# Minibinder substitutions against a CGNR zinc finger protein

The target is a zinc finger CGNR domain-containing protein from Actinomycetota.

Target sequence: MSELGPLTGEPLALDLVNTRPATGDLLTTPGDLRAWLGLQADRFAEARELLATEFTAADLAAVRELREHIARALEHVRAGTRPPAADLEAVNRAQRAAPAISELTWNGETVTATHRRTGTPGARLTTWLAEGAAGLLADPAVATVRQCDAADCVMLFLPAHPRRRWCSAARCGNRVRVARHYKRRKHT

Starting binder sequence: DEEESRQEFEELLRRFRELYRLMREYRGSGDLQYYFKNYYWFRYYYLYLRRYFGDEDFFRRYFN

This is the structural model for those sequences.
């Protein structure tokens, strides 16, 4: 299943940008946000907490808008150029909508802190995604983000090994080999 | 190579039908993660099959 499916499991901001494969946008309805959060819930408590949410069209629009700001910022950073100020500003603005705090409580013996985010579900989602983007964009490793070498593939990934050329050898590497074989047989 | 393309298409169709079956057989409201991640994969495979393996008329007949 995962070998032929969409690329997931990258840093959160890359997974978000990768919701627009060449085959079409995977985030076109509010239910699509819940679907994507289903994939993210394996790694992130934030996604699990939001999975039961019925998002609105406005929530979807906000996530899509943020996705595009992140994608443009990544494009520039990968190219070694200054990202547009408006895109960085949009990520900063989204982070301010529902910032998390360390909520302090006394458990009878010690002070404990829990990560607490308040606000509408849409605001909590967009702020969480923007925090992921800020972390990635400011990480020096962002310079190593690579686009898949397969034709018609737009997936971005952070390579664990410098020689990684495809988002998935099975999905994109194999597709190139099959296409070459099909062309040869077509002429017989 | 028409036979290899047909075999690849049939394998992808089999996976698509399996996902459709799994979504219909979800295990109640407590298994929301399972349902929604299969729905995401279902949408991905639908767009993939449409783009790379079928013309619009054939695809409409097969999936309508």
């Amino acid at each position: 299943m995962s070998e032929l499916g969409p690329l997931t499991g990258e840093p959160l901001a890359l997974d978000l940008v990768n919701t627009r494969p060449a085959t079409g946008d995977l985030l076109t309805t509010p239910g699509d946000l819940r679907a994507w959060l289903g994939l993210q819930a394996d790694r992130f408590a934030e996604a699990r907490e939001l999975l039961a949410t019925e998002f609105t069209a406005a929530d979807l629009a906000a996530v899509r808008e943020l996705r595009e700001h992140i994608a443009r910022a990544l494009e520039h950073v990968r190219a070694g150029t200054r990202p547009p100020a408006a895109d960085l500003e949009a990520v900063n603005r989204a982070q301010r909508a529902a910032p998390a705090i360390s909520e302090l409580t006394w458990n009878g013996e010690t002070v404990t802190a829990t990560h607490r985010r308040t606000g509408t579900p849409g605001a909590r989602l967009t702020t969480w995604l923007a925090e992921g983007a800020a972390g990635l964009l400011a990480d020096p490793a962002v310079a190593t983000v690579r686009q898949c070498d397969a034709a018609d593939c737009v997936m971005l990934f952070l390579p664990a090994h410098p020689r990684r050329r495809w988002c998935s050898a099975a999905r994109c590497g194999n597709r190139v080999r099959v296409a070459r074989h099909y062309k040869r047989r077509k002429h017989t | 190579d028409e036979e290899e393309s047909r075999q690849e298409f049939e394998e992808l169709l089999r996976r698509f039908r399996e996902l459709y079956r799994l979504m219909r057989e979800y295990r109640g409201s407590g298994d929301l993660q399972y349902y929604f991640k299969n729905y995401y994969w279902f949408r991905y495979y639908y767009l993939y099959l449409r783009r790379y393996f079928g013309d619009e008329d054939f695809f409409r007949r097969y999936f309508n």

All structures here are computer models, and their binding effects are predicted rather than measured.

## 1. What does p.Leu32Gly do in the binder's second helix?

It is expected to hurt binding. Binder Leu32 rests against target Leu51 and Ala52, whereas the glycine design cannot be placed reliably. Losing the side chain probably removes a hydrophobic anchor and may loosen the helix.

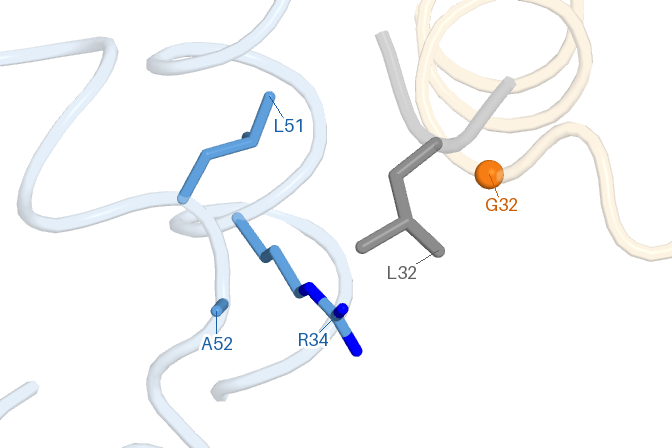
Binder p.Leu32Gly beside target Arg34, Leu51 and Ala52, with the old side chain gray, the new residue orange and target residues blue. Here and below, any dashes link polar atoms that lie close in one sampled model; the text goes by what most predictions agree on, which may be fewer bonds.

## 2. How does p.Arg51Tyr fare, late in the second helix?

Predicted binding is improved, and this becomes the working design. Arginine touched target Ala22 and Thr23, hydrogen-bonded to the Ala22 backbone and formed a salt bridge with Asp152. Tyrosine keeps only Thr23, but new hydrogen bonds elsewhere, from binder Arg43 and Tyr44 to target Thr28 and Arg171 respectively, may outweigh those losses.

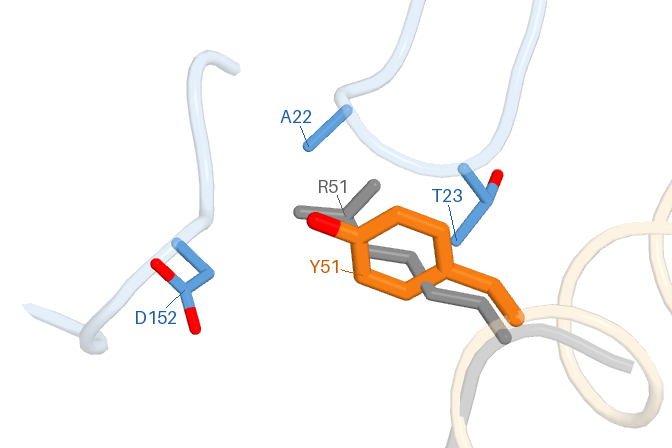
Binder p.Arg51Tyr with target Ala22, Thr23 and Asp152.

## 3. What happens one turn earlier, with p.Leu47Gln?

Predicted binding is essentially unchanged, so leucine stays. It lies against target Thr23, Gly24 and Leu26. Glutamine contacts only Gly24, but a hydrogen bond to that residue's backbone may compensate.

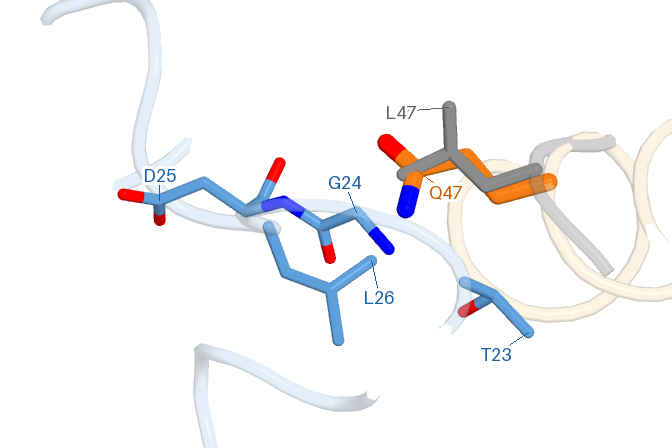
Binder p.Leu47Gln with target Thr23, Gly24 and Leu26.

## 4. Does p.Gln33Ser make a difference?

Hardly any is predicted, and glutamine is retained. Binder Gln33 meets target Gly38, Ala41 and Leu51 and hydrogen-bonds to Asp42. The shorter serine only grazes them, suggesting that these contacts contribute little.

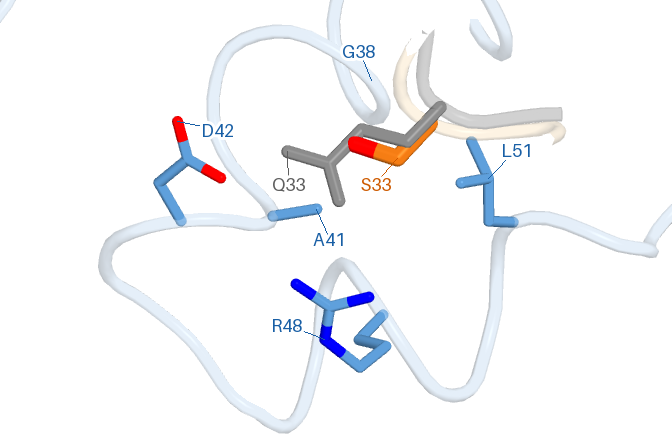
Binder p.Gln33Ser with target Gly38, Ala41, Asp42 and Leu51.

## 5. What does p.Ser5Arg + p.Glu8Gln do in the first helix?

The pair is expected to help greatly and joins the working design. Binder Arg5 touches target Tyr182, as serine did. Glutamate only skimmed target Arg175 and Val178, while glutamine, whose amide can donate hydrogen bonds, bonds to the Arg175 backbone. Binder Tyr44 also gains a bond to the backbone of target Gly5. Neither substitution can be credited alone.

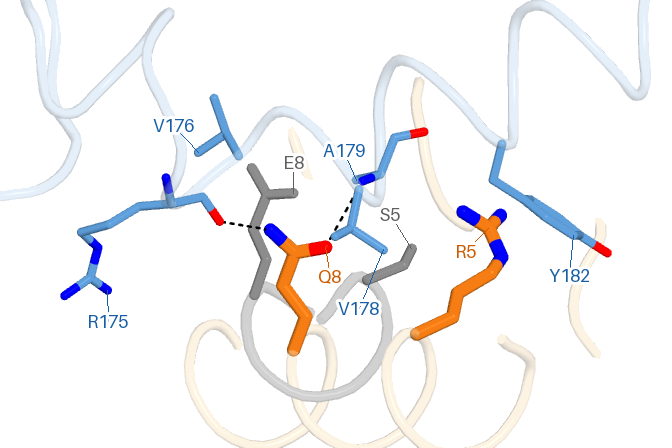
Binder p.Ser5Arg + p.Glu8Gln with target Arg175, Val178 and Tyr182.

## 6. How does the design respond to p.Leu32Asp + p.Tyr45Met?

Predicted binding is sharply reduced. Aspartate gives up leucine's hydrophobic packing with target Leu51 and Ala52. Methionine scarcely reaches target Leu4, where tyrosine both packed and hydrogen-bonded to the backbone. Either loss, or both, could be responsible.

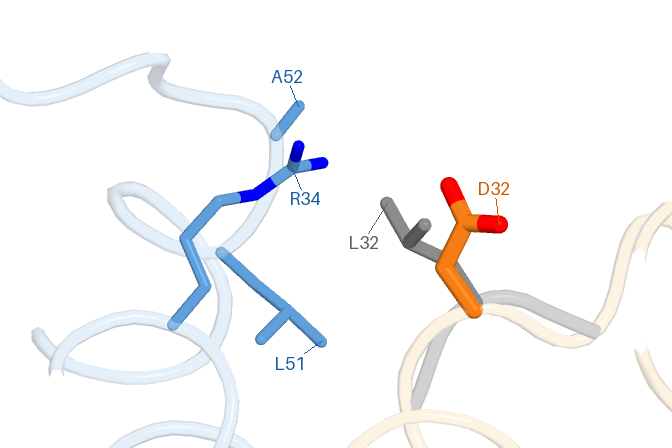
Binder p.Leu32Asp with target Arg34, Leu51 and Ala52.

## 7. What is the effect of p.Arg43His, midway along the second helix?

It is expected to hurt badly. Binder Arg43 forms a salt bridge with target Asp32, and the histidine design has no dependable modelled arrangement. Shorter and mostly neutral, histidine probably cannot sustain that pairing.

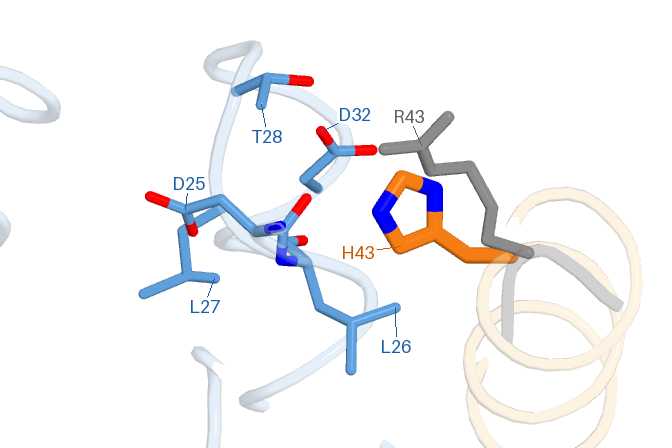
Binder p.Arg43His, overlaid on the earlier design's pose, with target Leu26, Thr28 and Asp32.

## 8. What comes of p.Tyr52Ile?

Predicted binding is greatly reduced. Binder Tyr52 leans on target Ala179 and Arg180 and hydrogen-bonds to the latter. Isoleucine retains only Ala179, likely because it lacks the ring's reach and the hydroxyl.

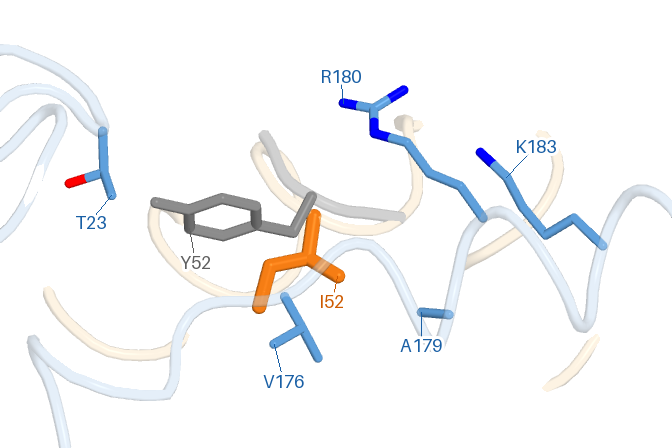
Binder p.Tyr52Ile with target Ala179 and Arg180.

## 9. How does p.Tyr40Leu compare with the working design?

This substitution is expected to hurt considerably. Binder Tyr40 sits in a hydrophobic patch formed by target Pro6, Leu26, Ala35, Trp36 and Leu39. Leucine loses Pro6 and Leu26, suggesting that it is too small to span the patch.

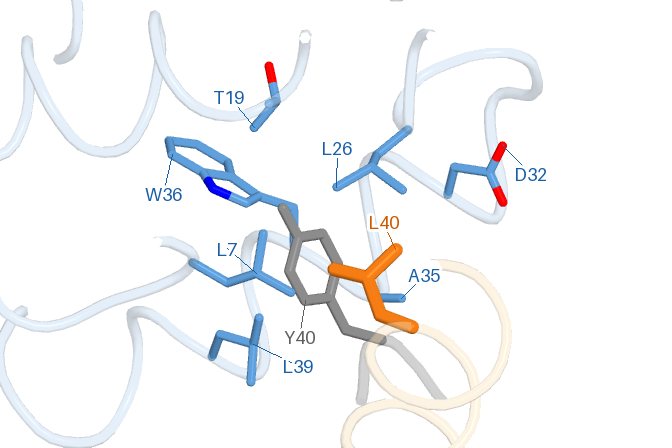
Binder p.Tyr40Leu with target Leu26, Ala35, Trp36 and Leu39.

## 10. What does p.Tyr51Gln change?

Predicted binding drops steeply. In the working design, Tyr51 lies against target Ala22 and Thr23, and its backbone hydrogen-bonds to target Lys183. Glutamine merely brushes target Thr23 and Arg175, and the binder shifts. A broad ring may seat this end better than flexible glutamine or arginine.

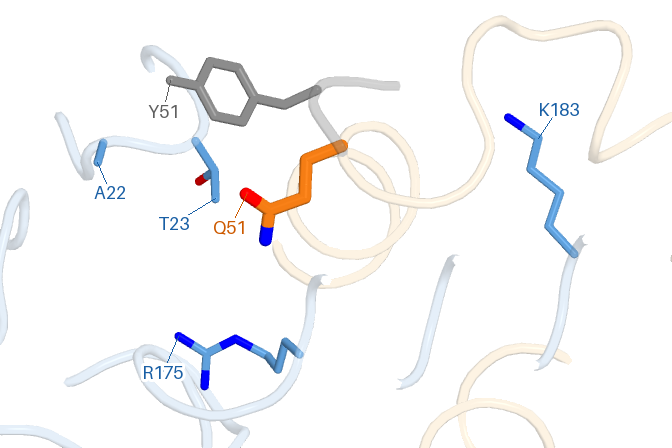
Binder p.Tyr51Gln with target Ala22, Thr23, Arg175 and Lys183.

## 11. How does p.Arg5Ile fare?

It is expected to hurt substantially. Isoleucine keeps arginine's contact with target Tyr182 and adds Val178 and His181, so local packing does not explain the result. The cause may lie elsewhere, as binder Tyr44 and Tyr45 lose their hydrogen bonds to the target backbone at Gly5 and Leu4.

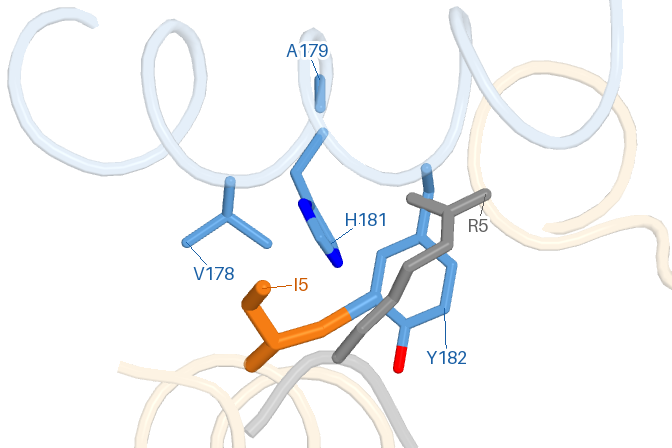
Binder p.Arg5Ile with target Val178, His181 and Tyr182.

## 12. What happens when p.Tyr40Phe removes a hydroxyl?

Predicted binding is reduced. Phenylalanine covers the same hydrophobic patch as tyrosine, which may be why it costs less than leucine. The hydroxyl has no evident bonding partner, but may influence seating: without it, binder Tyr44 loses its bond to target Gly5, and binder Leu47 loses target Gly24 and Leu26.

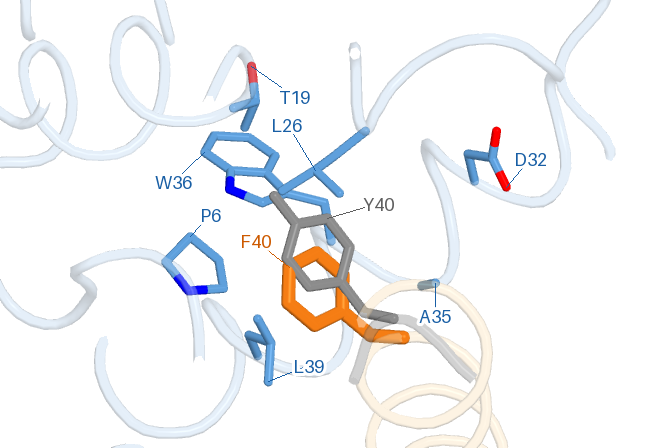
Binder p.Tyr40Phe with target Pro6, Leu26, Ala35, Trp36 and Leu39.

## 13. What follows from p.Arg43Asn?

A large reduction in binding is predicted. As with histidine, the binder's placement becomes uncertain. Asparagine is short and uncharged, reinforcing the inference that target Asp32 needs a long, positive partner.

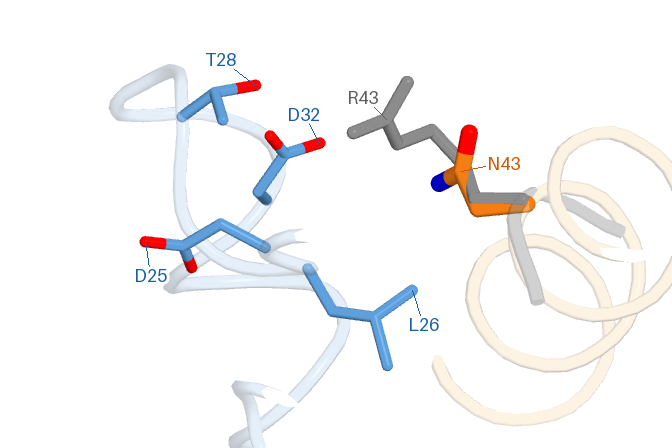
Binder p.Arg43Asn, overlaid on the earlier design's pose, with target Leu26, Thr28 and Asp32.

## 14. Does p.Tyr48Phe make a difference?

Yes, it is expected to hurt severely. Binder Tyr48 contacts target Leu4 and Val176, while phenylalanine makes only glancing contact with Thr23 and Val176. Binder Tyr44 and Tyr45 also lose their bonds to the target backbone, so the hydroxyl may help position this aromatic cluster.

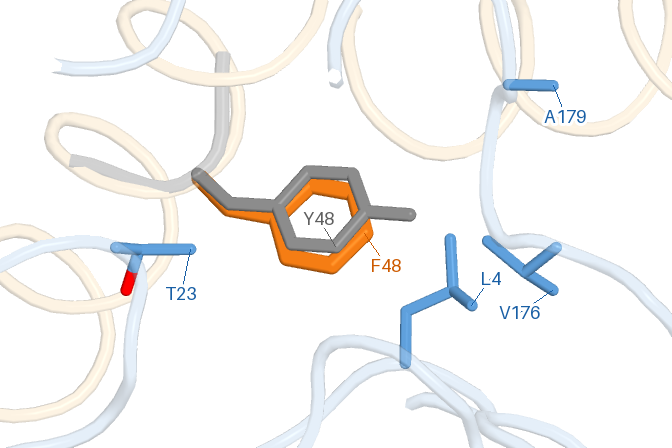
Binder p.Tyr48Phe with target Leu4, Thr23 and Val176.

## 15. What is the effect of p.Leu47Ala?

Predicted binding is reduced. Alanine keeps leucine's contact with target Thr23 but misses Gly24 and Leu26. Since glutamine was tolerated, reach seems to matter more here than hydrophobicity.

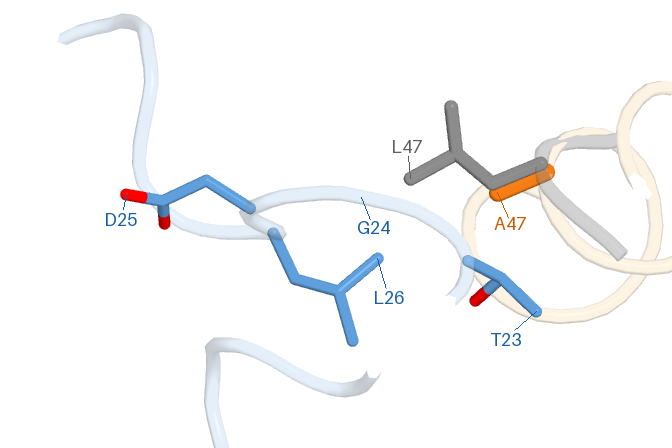
Binder p.Leu47Ala with target Thr23, Gly24 and Leu26.

## 16. How does the design respond to p.Tyr39Leu?

The substitution is expected to help and is carried into the working design. Both side chains touch target Ala35, so the contacts do not explain the gain. Leucine's strong helical preference might steady the second helix.

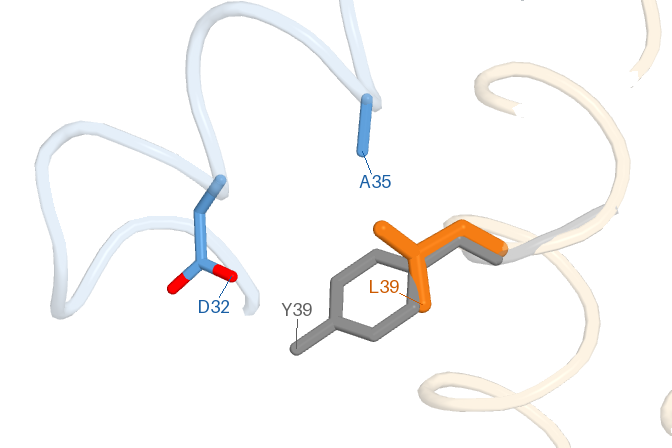
Binder p.Tyr39Leu with target Asp32 and Ala35.

## 17. What comes of p.Phe36Tyr + p.Tyr40Phe?

Together they reduce predicted binding. Binder Tyr36 keeps phenylalanine's contacts with target Arg34, Ala35 and Leu51 and adds a hydrogen bond to Arg34, while binder Phe40 loses target Pro6. Design 12 makes p.Tyr40Phe a plausible cause, and the effect of p.Phe36Tyr alone is unknown.

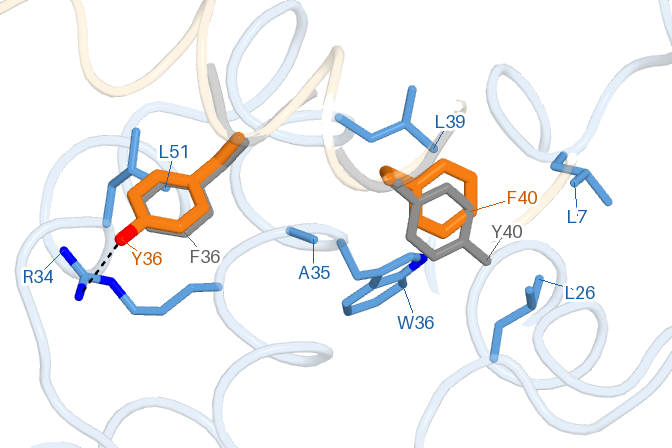
Binder p.Phe36Tyr + p.Tyr40Phe with target Leu26, Arg34, Ala35, Trp36 and Leu51.

## 18. What does p.Leu22Met + p.Leu32Arg do?

The pair is expected to hurt. Binder position 22, in the first helix, makes no lasting target contact with either side chain. Binder Arg32 still reaches target Leu51 and Ala52 but brings positive charge near target Arg34. Repulsion is plausible, though the methionine may also contribute.

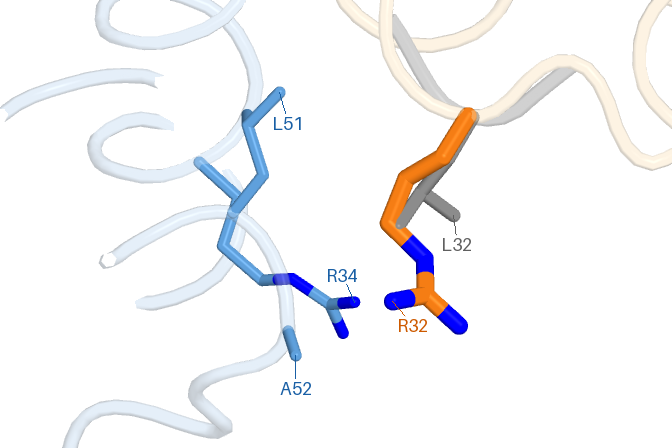
Binder p.Leu32Arg with target Arg34, Leu51 and Ala52.

## Which design ranks highest?

Design 16 does, carrying p.Ser5Arg + p.Glu8Gln + p.Tyr39Leu + p.Arg51Tyr. Its predicted binding is greatly improved over the start, and its interface is modelled with confidence.

Final binder sequence: DEEERRQQFEELLRRFRELYRLMREYRGSGDLQYYFKNLYWFRYYYLYLRYYFGDEDFFRRYFN

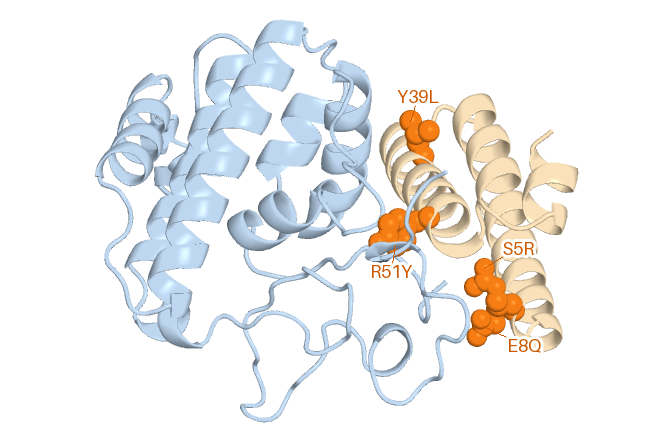
The whole final complex, with the target pale blue, the binder pale orange and side chains that differ from the start as orange spheres.

## What does this target want from a binder?

The predictions favor an interface carried by the binder's second helix. At its beginning, they prefer a hydrophobic Leu32 against target Leu51 and Ala52, while binder position 33 accepts glutamine or serine. In the middle, they favor binder Leu39 beside target Ala35, binder Tyr40 across the hydrophobic patch around target Trp36, and binder Arg43 opposite target Asp32.

Further along, the favored designs have Tyr44 and Tyr45 bonded to the target's N-terminal backbone, although neither was varied alone. Binder position 47 appears to need enough length to reach target Gly24, and tyrosine is preferred at binder positions 48, 51 and 52. In the first helix, the predictions favor Arg5 together with Gln8.

They argue against replacing binder Arg43 with shorter, neutral residues, trading the rings at 40, 51 or 52 for smaller side chains, and removing the hydroxyls at 40 or 48. Isoleucine at binder position 5 and glycine at 32 are also disfavored, as may be charge at 32, which was tested only in paired substitutions.